Q: How does a small helical protein grip a surface that mixes greasy side chains, exposed backbone and charged groups? The target is a DUF1565 domain-containing protein from Methyloceanibacter, possibly just one domain of it.

Target sequence: MTWYVDPKTGLDSNDGRTPETAFKTLSHAIGAASKGDTVLLAAGAYDQDLPRLVGAARVARVTVGVVGGH

Starting 91-residue minibinder: SEKEILEEIEKLLDEMIEALEKGEENVPEIMKELMKKLEQIKEPNEPISALKAIGPYLSELIEEEDYKENKEIIKKNIKTMKKLVEEIKKQ

Structure prediction before any mutation:
Amino acid sequence: MTWYVDPKTGLDSNDGRTPETAFKTLSHAIGAASKGDTVLLAAGAYDQDLPRLVGAARVARVTVGVVGGH
Amino acid sequence: SEKEILEEIEKLLDEMIEALEKGEENVPEIMKELMKKLEQIKEPNEPISALKAIGPYLSELIEEEDYKENKEIIKKNIKTMKKLVEEIKKQ
Repeated sequence: MTWYVDPKTGLDSNDGRTPETAFKTLSHAIGAASKGDTVLLAAGAYDQDLPRLVGAARVARVTVGVVGGH
Repeated sequence: SEKEILEEIEKLLDEMIEALEKGEENVPEIMKELMKKLEQIKEPNEPISALKAIGPYLSELIEEEDYKENKEIIKKNIKTMKKLVEEIKKQ
């Protein structure tokens, strides 16, 4: 499954399933994803948005990529 | 300089891919050096911001005892970081 993150227009309350309904933060998307999922990042500022993901459960093993490929 | 730091980061990313492919035991040590270099970059811009967000996540993946079973996922994350470094260097 593929999840979308957009720090400019996204909301962590979105479902993260399309670029138009992207999450706001990378850390939220990683928490929502399952092993083998892909998280795609839109262009934008990713302020140190990654609190430590450990502490509640094992970190999901996902591929992080970038939207657009350019 | 930032350019020198970015070149060192790129080398560490390449070393990590090679170590993963060879099954070497030093991948966690390379990851620690990568995190130190990432912290040295002080200028926020869009690719640097994304690069600094992925680093801690990659570190958590490599801290798992069975990370070698997920070599391909880890390599894909490293390749994303390499793309970001290339974009920063174009600026």

A: It has to cover the greasy parts while compensating polar groups for the water they lose. All structures and binding outcomes here are computed predictions, not measurements. Each variant is compared with the parent sequence, the best design up to that point.

Q: In the binder's third helix, Lys52 grazes target Gln48, while Tyr57 lies against target Ile30, Val59, Val62 and Val64 and hydrogen-bonds to backbone. With arginine in place of Lys52 and lysine in place of Tyr57, is binding more or less avid?

A: Far less avid, the prediction suggests, with no reliable bound arrangement. A charge among those nonpolar residues is probably costly, though either substitution could contribute.

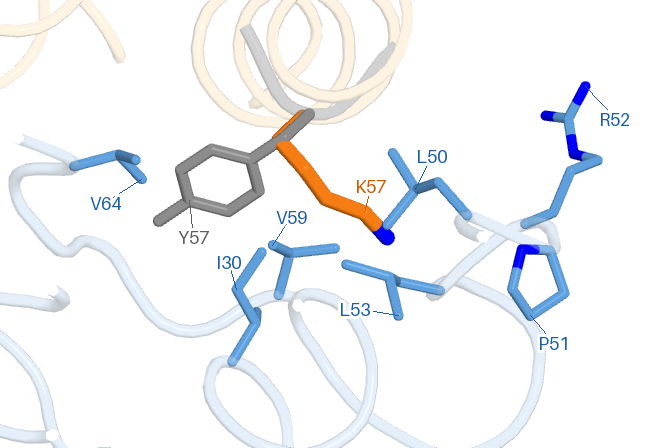
Lysine in place of Tyr57, overlaid on the parent's pose near target Ile30, Val59 and Val64, with the old side chain gray, the new orange and the target blue. Dashes in these pictures mark polar contacts in a single prediction; the description keeps to bonds found in a majority of the models.

Q: Asn70, in the binder's fourth helix, touches target Arg61. Tell me if glutamine in place of Asn70, with glutamate in place of Tyr57, compromises binding.

A: Yes, predicted binding suffers badly, and the binder's placement is again uncertain. The patch facing position 57 seems to reject either charge, although neither is tested alone.

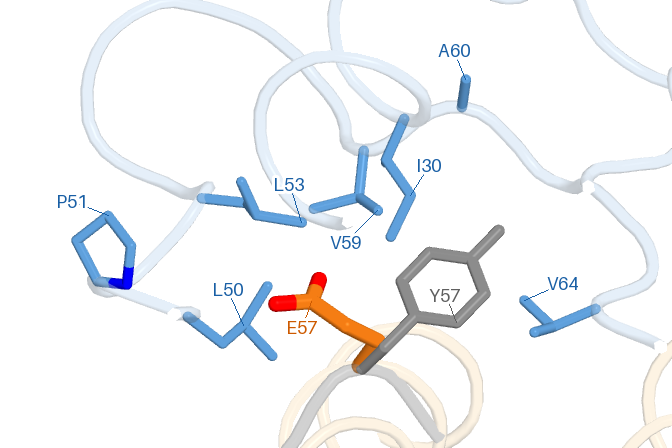
Glutamate in place of Tyr57, overlaid on the parent's pose near target Ile30, Val59 and Val64.

Q: The binder's loop residue Asp66 forms a salt bridge with target Arg61. What does glutamate in place of Asp66 do?

A: Nothing notable; predicted binding holds steady. Glu66 makes no lasting contact, so that bridge looks dispensable. The parent stays.

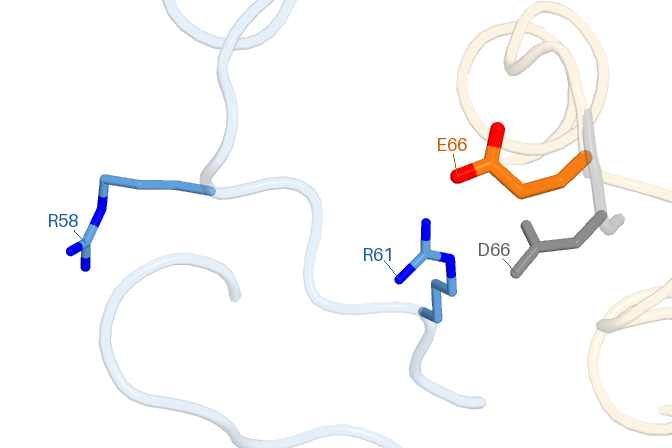
Glutamate in place of Asp66, with target Arg58 and Arg61.

Q: Binder Glu60, a turn beyond Tyr57 and its nonpolar patch, only brushes target Arg52, Val54 and Val59. Is a variant with isoleucine in place of Tyr57 and glutamine in place of Glu60 tighter or looser?

A: Much tighter, as modelled, and it becomes the parent. Ile57 nestles against target Leu26, Ile30, Leu53 and Val64. Gln60 touches target Arg58 and hydrogen-bonds to the Val59 backbone, while binder Pro56 gains contact with target Leu53 and Val54. A compact side chain may let the helix settle better, but the substitutions share the credit.

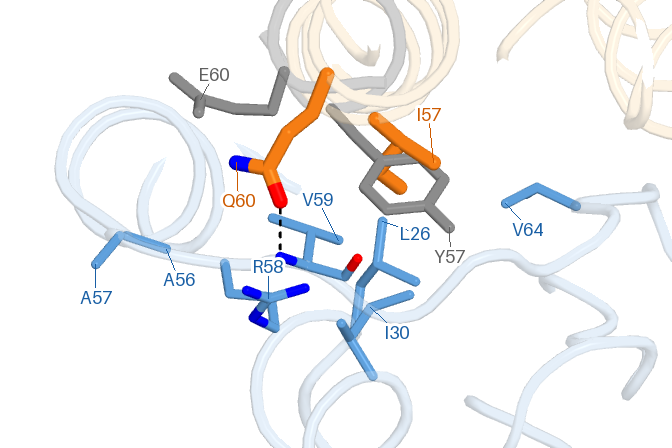
Isoleucine in place of Tyr57 and glutamine in place of Glu60, with target Leu26, Ile30, Arg58, Val59 and Val64.

Q: Binder Glu46, in the third helix, pairs with target Lys8, and loop residue Glu64 with target Arg61. Would arginine in place of both make binding worse or better?

A: Far worse, by prediction, leaving no credible pose. Both attractions presumably become repulsions.

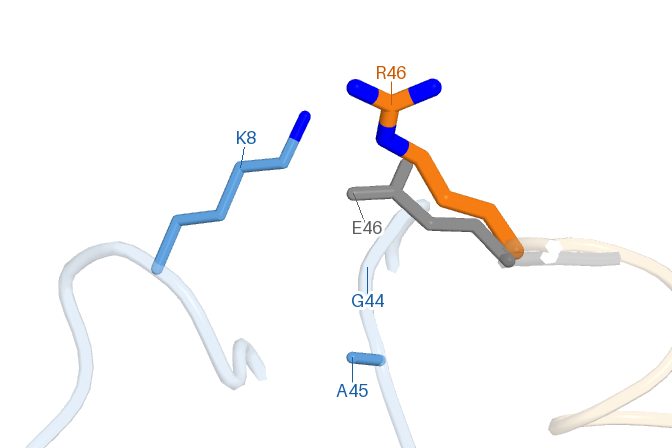
Arginine in place of Glu46, overlaid on the parent's pose near target Lys8, Gly44 and Ala45.

Q: Glu2, in the binder's first helix, has no steady target contact, whereas Ile57 sits in the nonpolar patch. Is my colleague right that lysine in place of Glu2, with tyrosine in place of Ile57, binds more poorly?

A: Yes, according to the prediction. Lys2 makes no lasting contact either. Tyr57 recovers its old contacts, but binder Pro56 loses target Leu53 and Val54, hinting that the bulky ring hinders close packing.

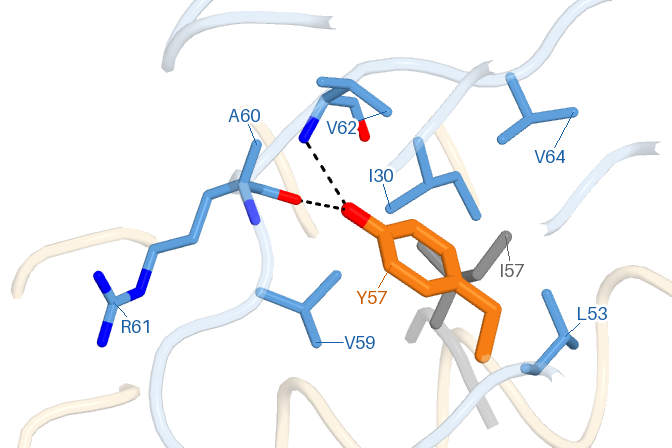
Tyrosine in place of Ile57, with target Ile30, Val59, Val62 and Val64.

Q: Ser49, in the binder's third helix, hydrogen-bonds to the backbone of target Tyr46; Leu84, in the fourth, rests on target Val66. With lysine in place of Ser49 and phenylalanine in place of Leu84, is binding more or less avid?

A: Far less avid, it seems, as no dependable complex is predicted. Either larger side chain might crowd the interface, and serine's hydrogen bond is probably lost.

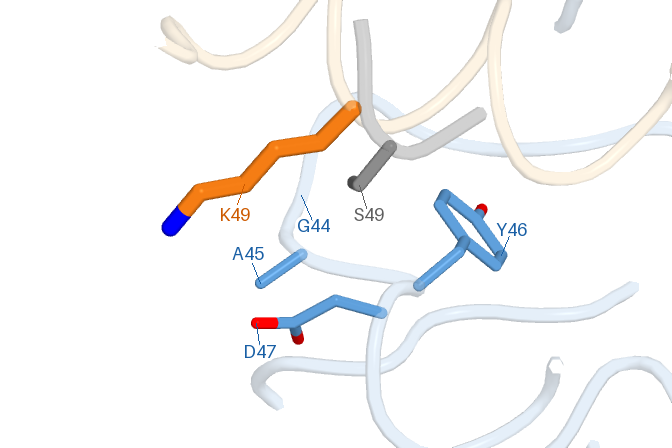
Lysine in place of Ser49, with target Ala45, Tyr46 and Asp47.

Q: Binder Gln60 touches target Arg58 and bonds to the Val59 backbone. Tell me if asparagine in place of Gln60 compromises binding.

A: No, predicted binding is intact. The shorter amide keeps the hydrogen bond, which may matter more than touching Arg58. The parent retains glutamine.

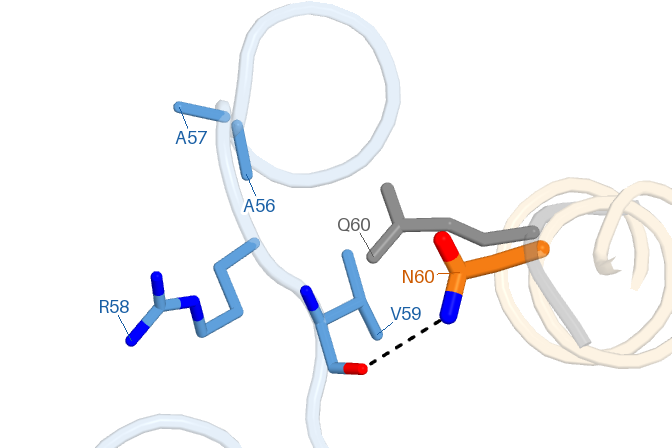
Asparagine in place of Gln60, with target Arg58 and Val59.

Q: Ala53, in the binder's third helix, scarcely reaches target Leu26, Tyr46, Leu50 and Leu53; Glu86, in the fourth, has no steady contact. What do valine in place of Ala53 and lysine in place of Glu86 do?

A: They strengthen predicted binding, and both carry forward. Val53 presses against those target residues and Asp49, apparently filling space that alanine leaves empty. Lys86 has no steady partner, so valine is the likelier cause, though it is not tested alone.

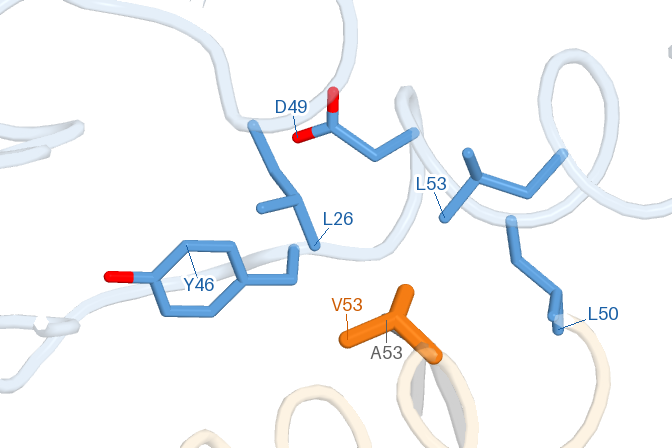
Valine in place of Ala53, with target Leu26, Tyr46, Leu50 and Leu53.

Q: Binder Glu46 pairs with target Lys8, and Asn77, in the fourth helix, hydrogen-bonds to the backbone of target Val62 and Val64. Is a variant with lysine in place of Glu46 and isoleucine in place of Asn77 tighter or looser?

A: Much looser, as computed, with no trustworthy pose. Lysine likely repels target Lys8, and isoleucine's side chain cannot form hydrogen bonds; their separate costs are unknown.

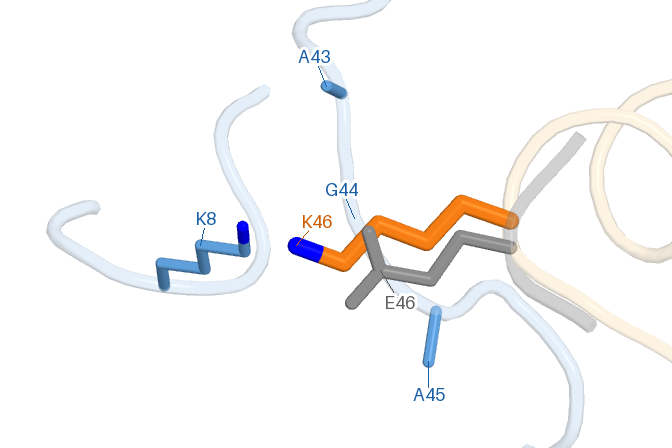
Lysine in place of Glu46, overlaid on the parent's pose near target Lys8, Gly44 and Ala45.

Q: Binder Asn70 now only skims target Lys35 and Arg61. Would aspartate in place of Asn70 make binding worse or better?

A: Better, by prediction, and this becomes the parent. Asp70 forms salt bridges with both. Its shape barely changes, so the negative charge probably explains the gain.

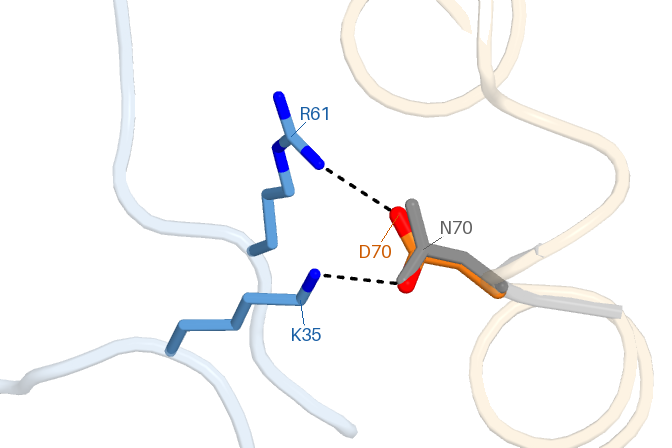
Aspartate in place of Asn70, with target Lys35 and Arg61.

Q: Binder Gln60 now hydrogen-bonds to the backbone of target Ala56 and Val59. My colleague thinks leucine in place of Gln60 binds more poorly. Is that so?

A: The prediction agrees. Leu60 touches both residues but bonds to neither, and extra nonpolar contacts nearby apparently fail to compensate.

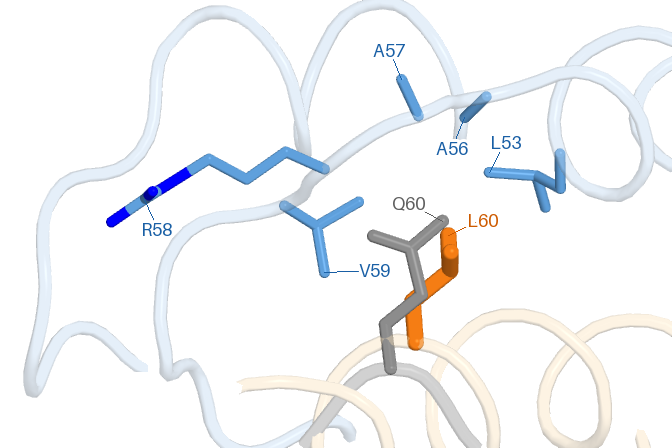
Leucine in place of Gln60, with target Ala56, Arg58 and Val59.

Q: Binder Lys52 now leans on target Leu50, and Glu46 still pairs with target Lys8. With phenylalanine in place of Glu46 and leucine in place of Lys52, is binding more or less avid?

A: Less avid, the prediction suggests. Phe46 lies along target Ala42 to Gly44 and against Val66, without the salt bridge. Leu52 hardly reaches target Leu50, and binder Ile57 loses target Leu53 and Val64. The lost charge pair and shifted packing may both matter.

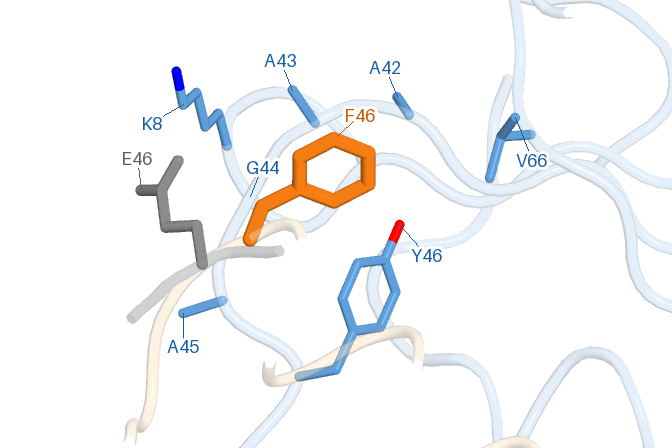
Phenylalanine in place of Glu46, with target Lys8, Ala42, Gly44 and Val66.

Q: Lys76, in the binder's fourth helix, rests on target Thr63. Tell me if arginine in place of Lys76 compromises binding.

A: No, predicted binding is about the same. Arg76 adds a hydrogen bond to Thr63, perhaps worth little where water competes. The parent retains lysine.

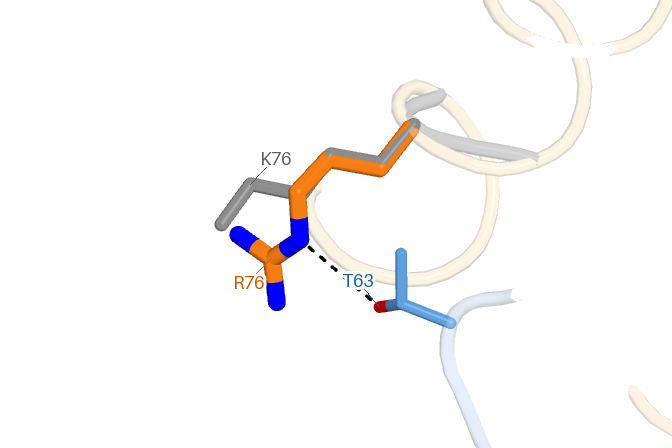
Arginine in place of Lys76, with target Thr63.

Q: Binder Ser49 bonds to the backbone of target Tyr46. Thr80, in the fourth helix, bonds to that of target Val64 and touches Val64 and Gly65. What do aspartate in place of Ser49 and serine in place of Thr80 do?

A: They greatly weaken predicted binding. Asp49 loses its hydrogen bond and may be repelled by target Asp47. Ser80 keeps its bond but loses the packing, presumably for want of a methyl group. Either could be responsible.

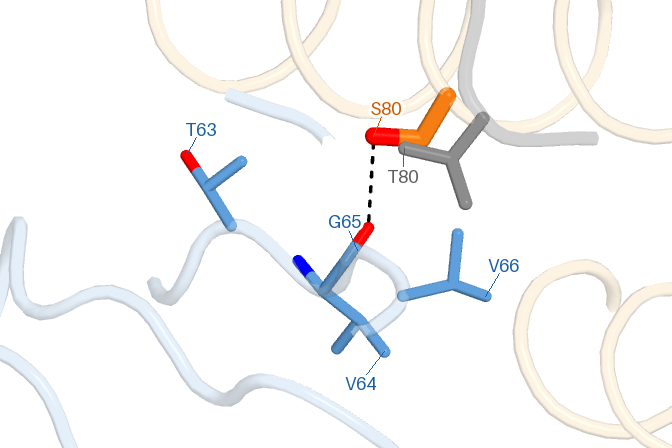
Serine in place of Thr80, with target Thr63, Val64 and Gly65.

Q: Besides pairing with target Lys8, binder Glu46 touches target Gly44 and Ala45. Is a variant with only arginine in place of Glu46 tighter or looser?

A: Looser, as modelled. Arg46 loses the salt bridge and merely grazes Gly44. This lone substitution supports the inference that the position needs an acid.

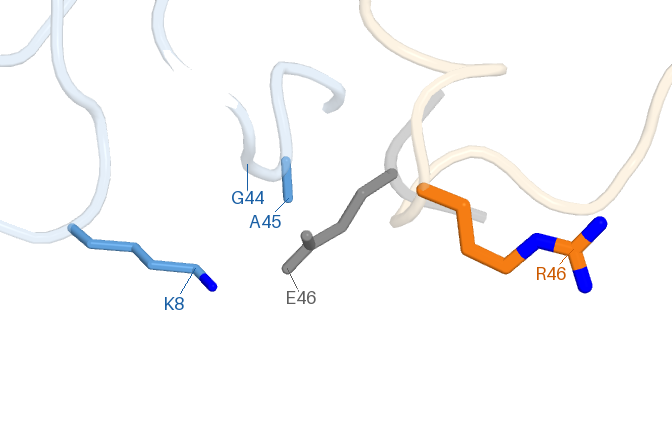
Arginine in place of Glu46, with target Lys8, Gly44 and Ala45.

Q: Binder Gln60 bonds to target backbone, and Asp70 bridges target Lys35 and Arg61. Would methionine in place of Gln60, with glutamine in place of Asp70, make binding worse or better?

A: Worse, by prediction. Met60 touches target Arg58 and Val59 without hydrogen bonds, and Gln70 hardly reaches Lys35 or Arg61. Both polar losses probably count.

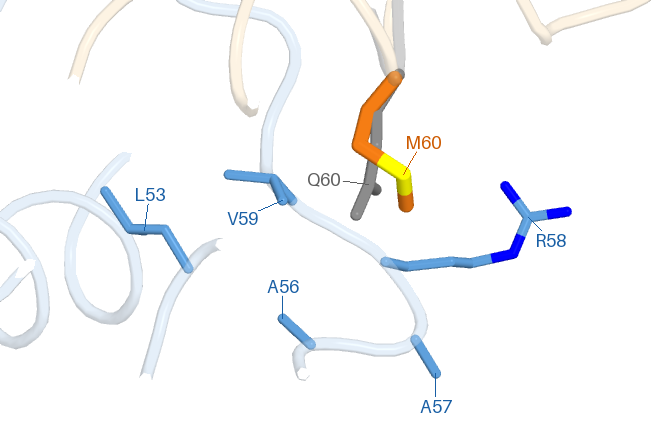
Methionine in place of Gln60, with target Ala56, Arg58 and Val59.

Q: Which design comes out best?

A: The one carrying Val53, Ile57, Gln60, Asp70 and Lys86, which is predicted to bind far better than the starting design.

Final sequence: SEKEILEEIEKLLDEMIEALEKGEENVPEIMKELMKKLEQIKEPNEPISALKVIGPILSQLIEEEDYKEDKEIIKKNIKTMKKLVKEIKKQ

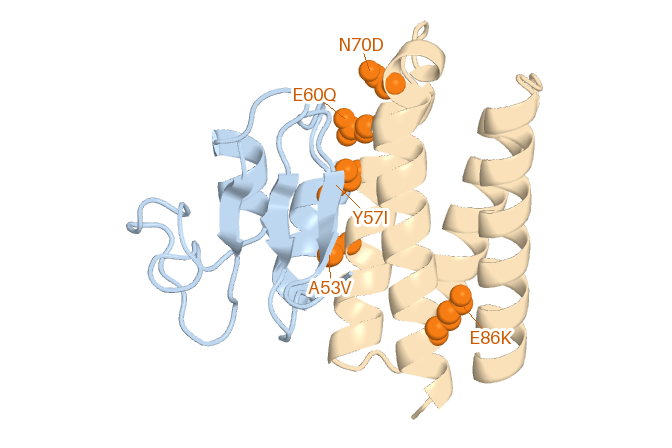
The final complex, target pale blue and binder pale orange, with side chains that differ from the start as orange spheres.

Q: What does this target want from a binder?

A: The predictions favor compact, branched nonpolar side chains at binder positions 53 and 57, against the patch around target Leu53. They favor an amide at 60 for the target's loop backbone, and acids at 46, facing target Lys8, and 70, facing target Lys35 and Arg61. Binder Ser49, Asn77 and Thr80 bond to target backbone and, like Glu64, look worth keeping, though they change only in paired substitutions. Positions 66 and 76 tolerate conservative changes. The predictions disfavor a charge or tyrosine at 57, a greasy side chain at 60, and positive charges opposite the target's basic residues.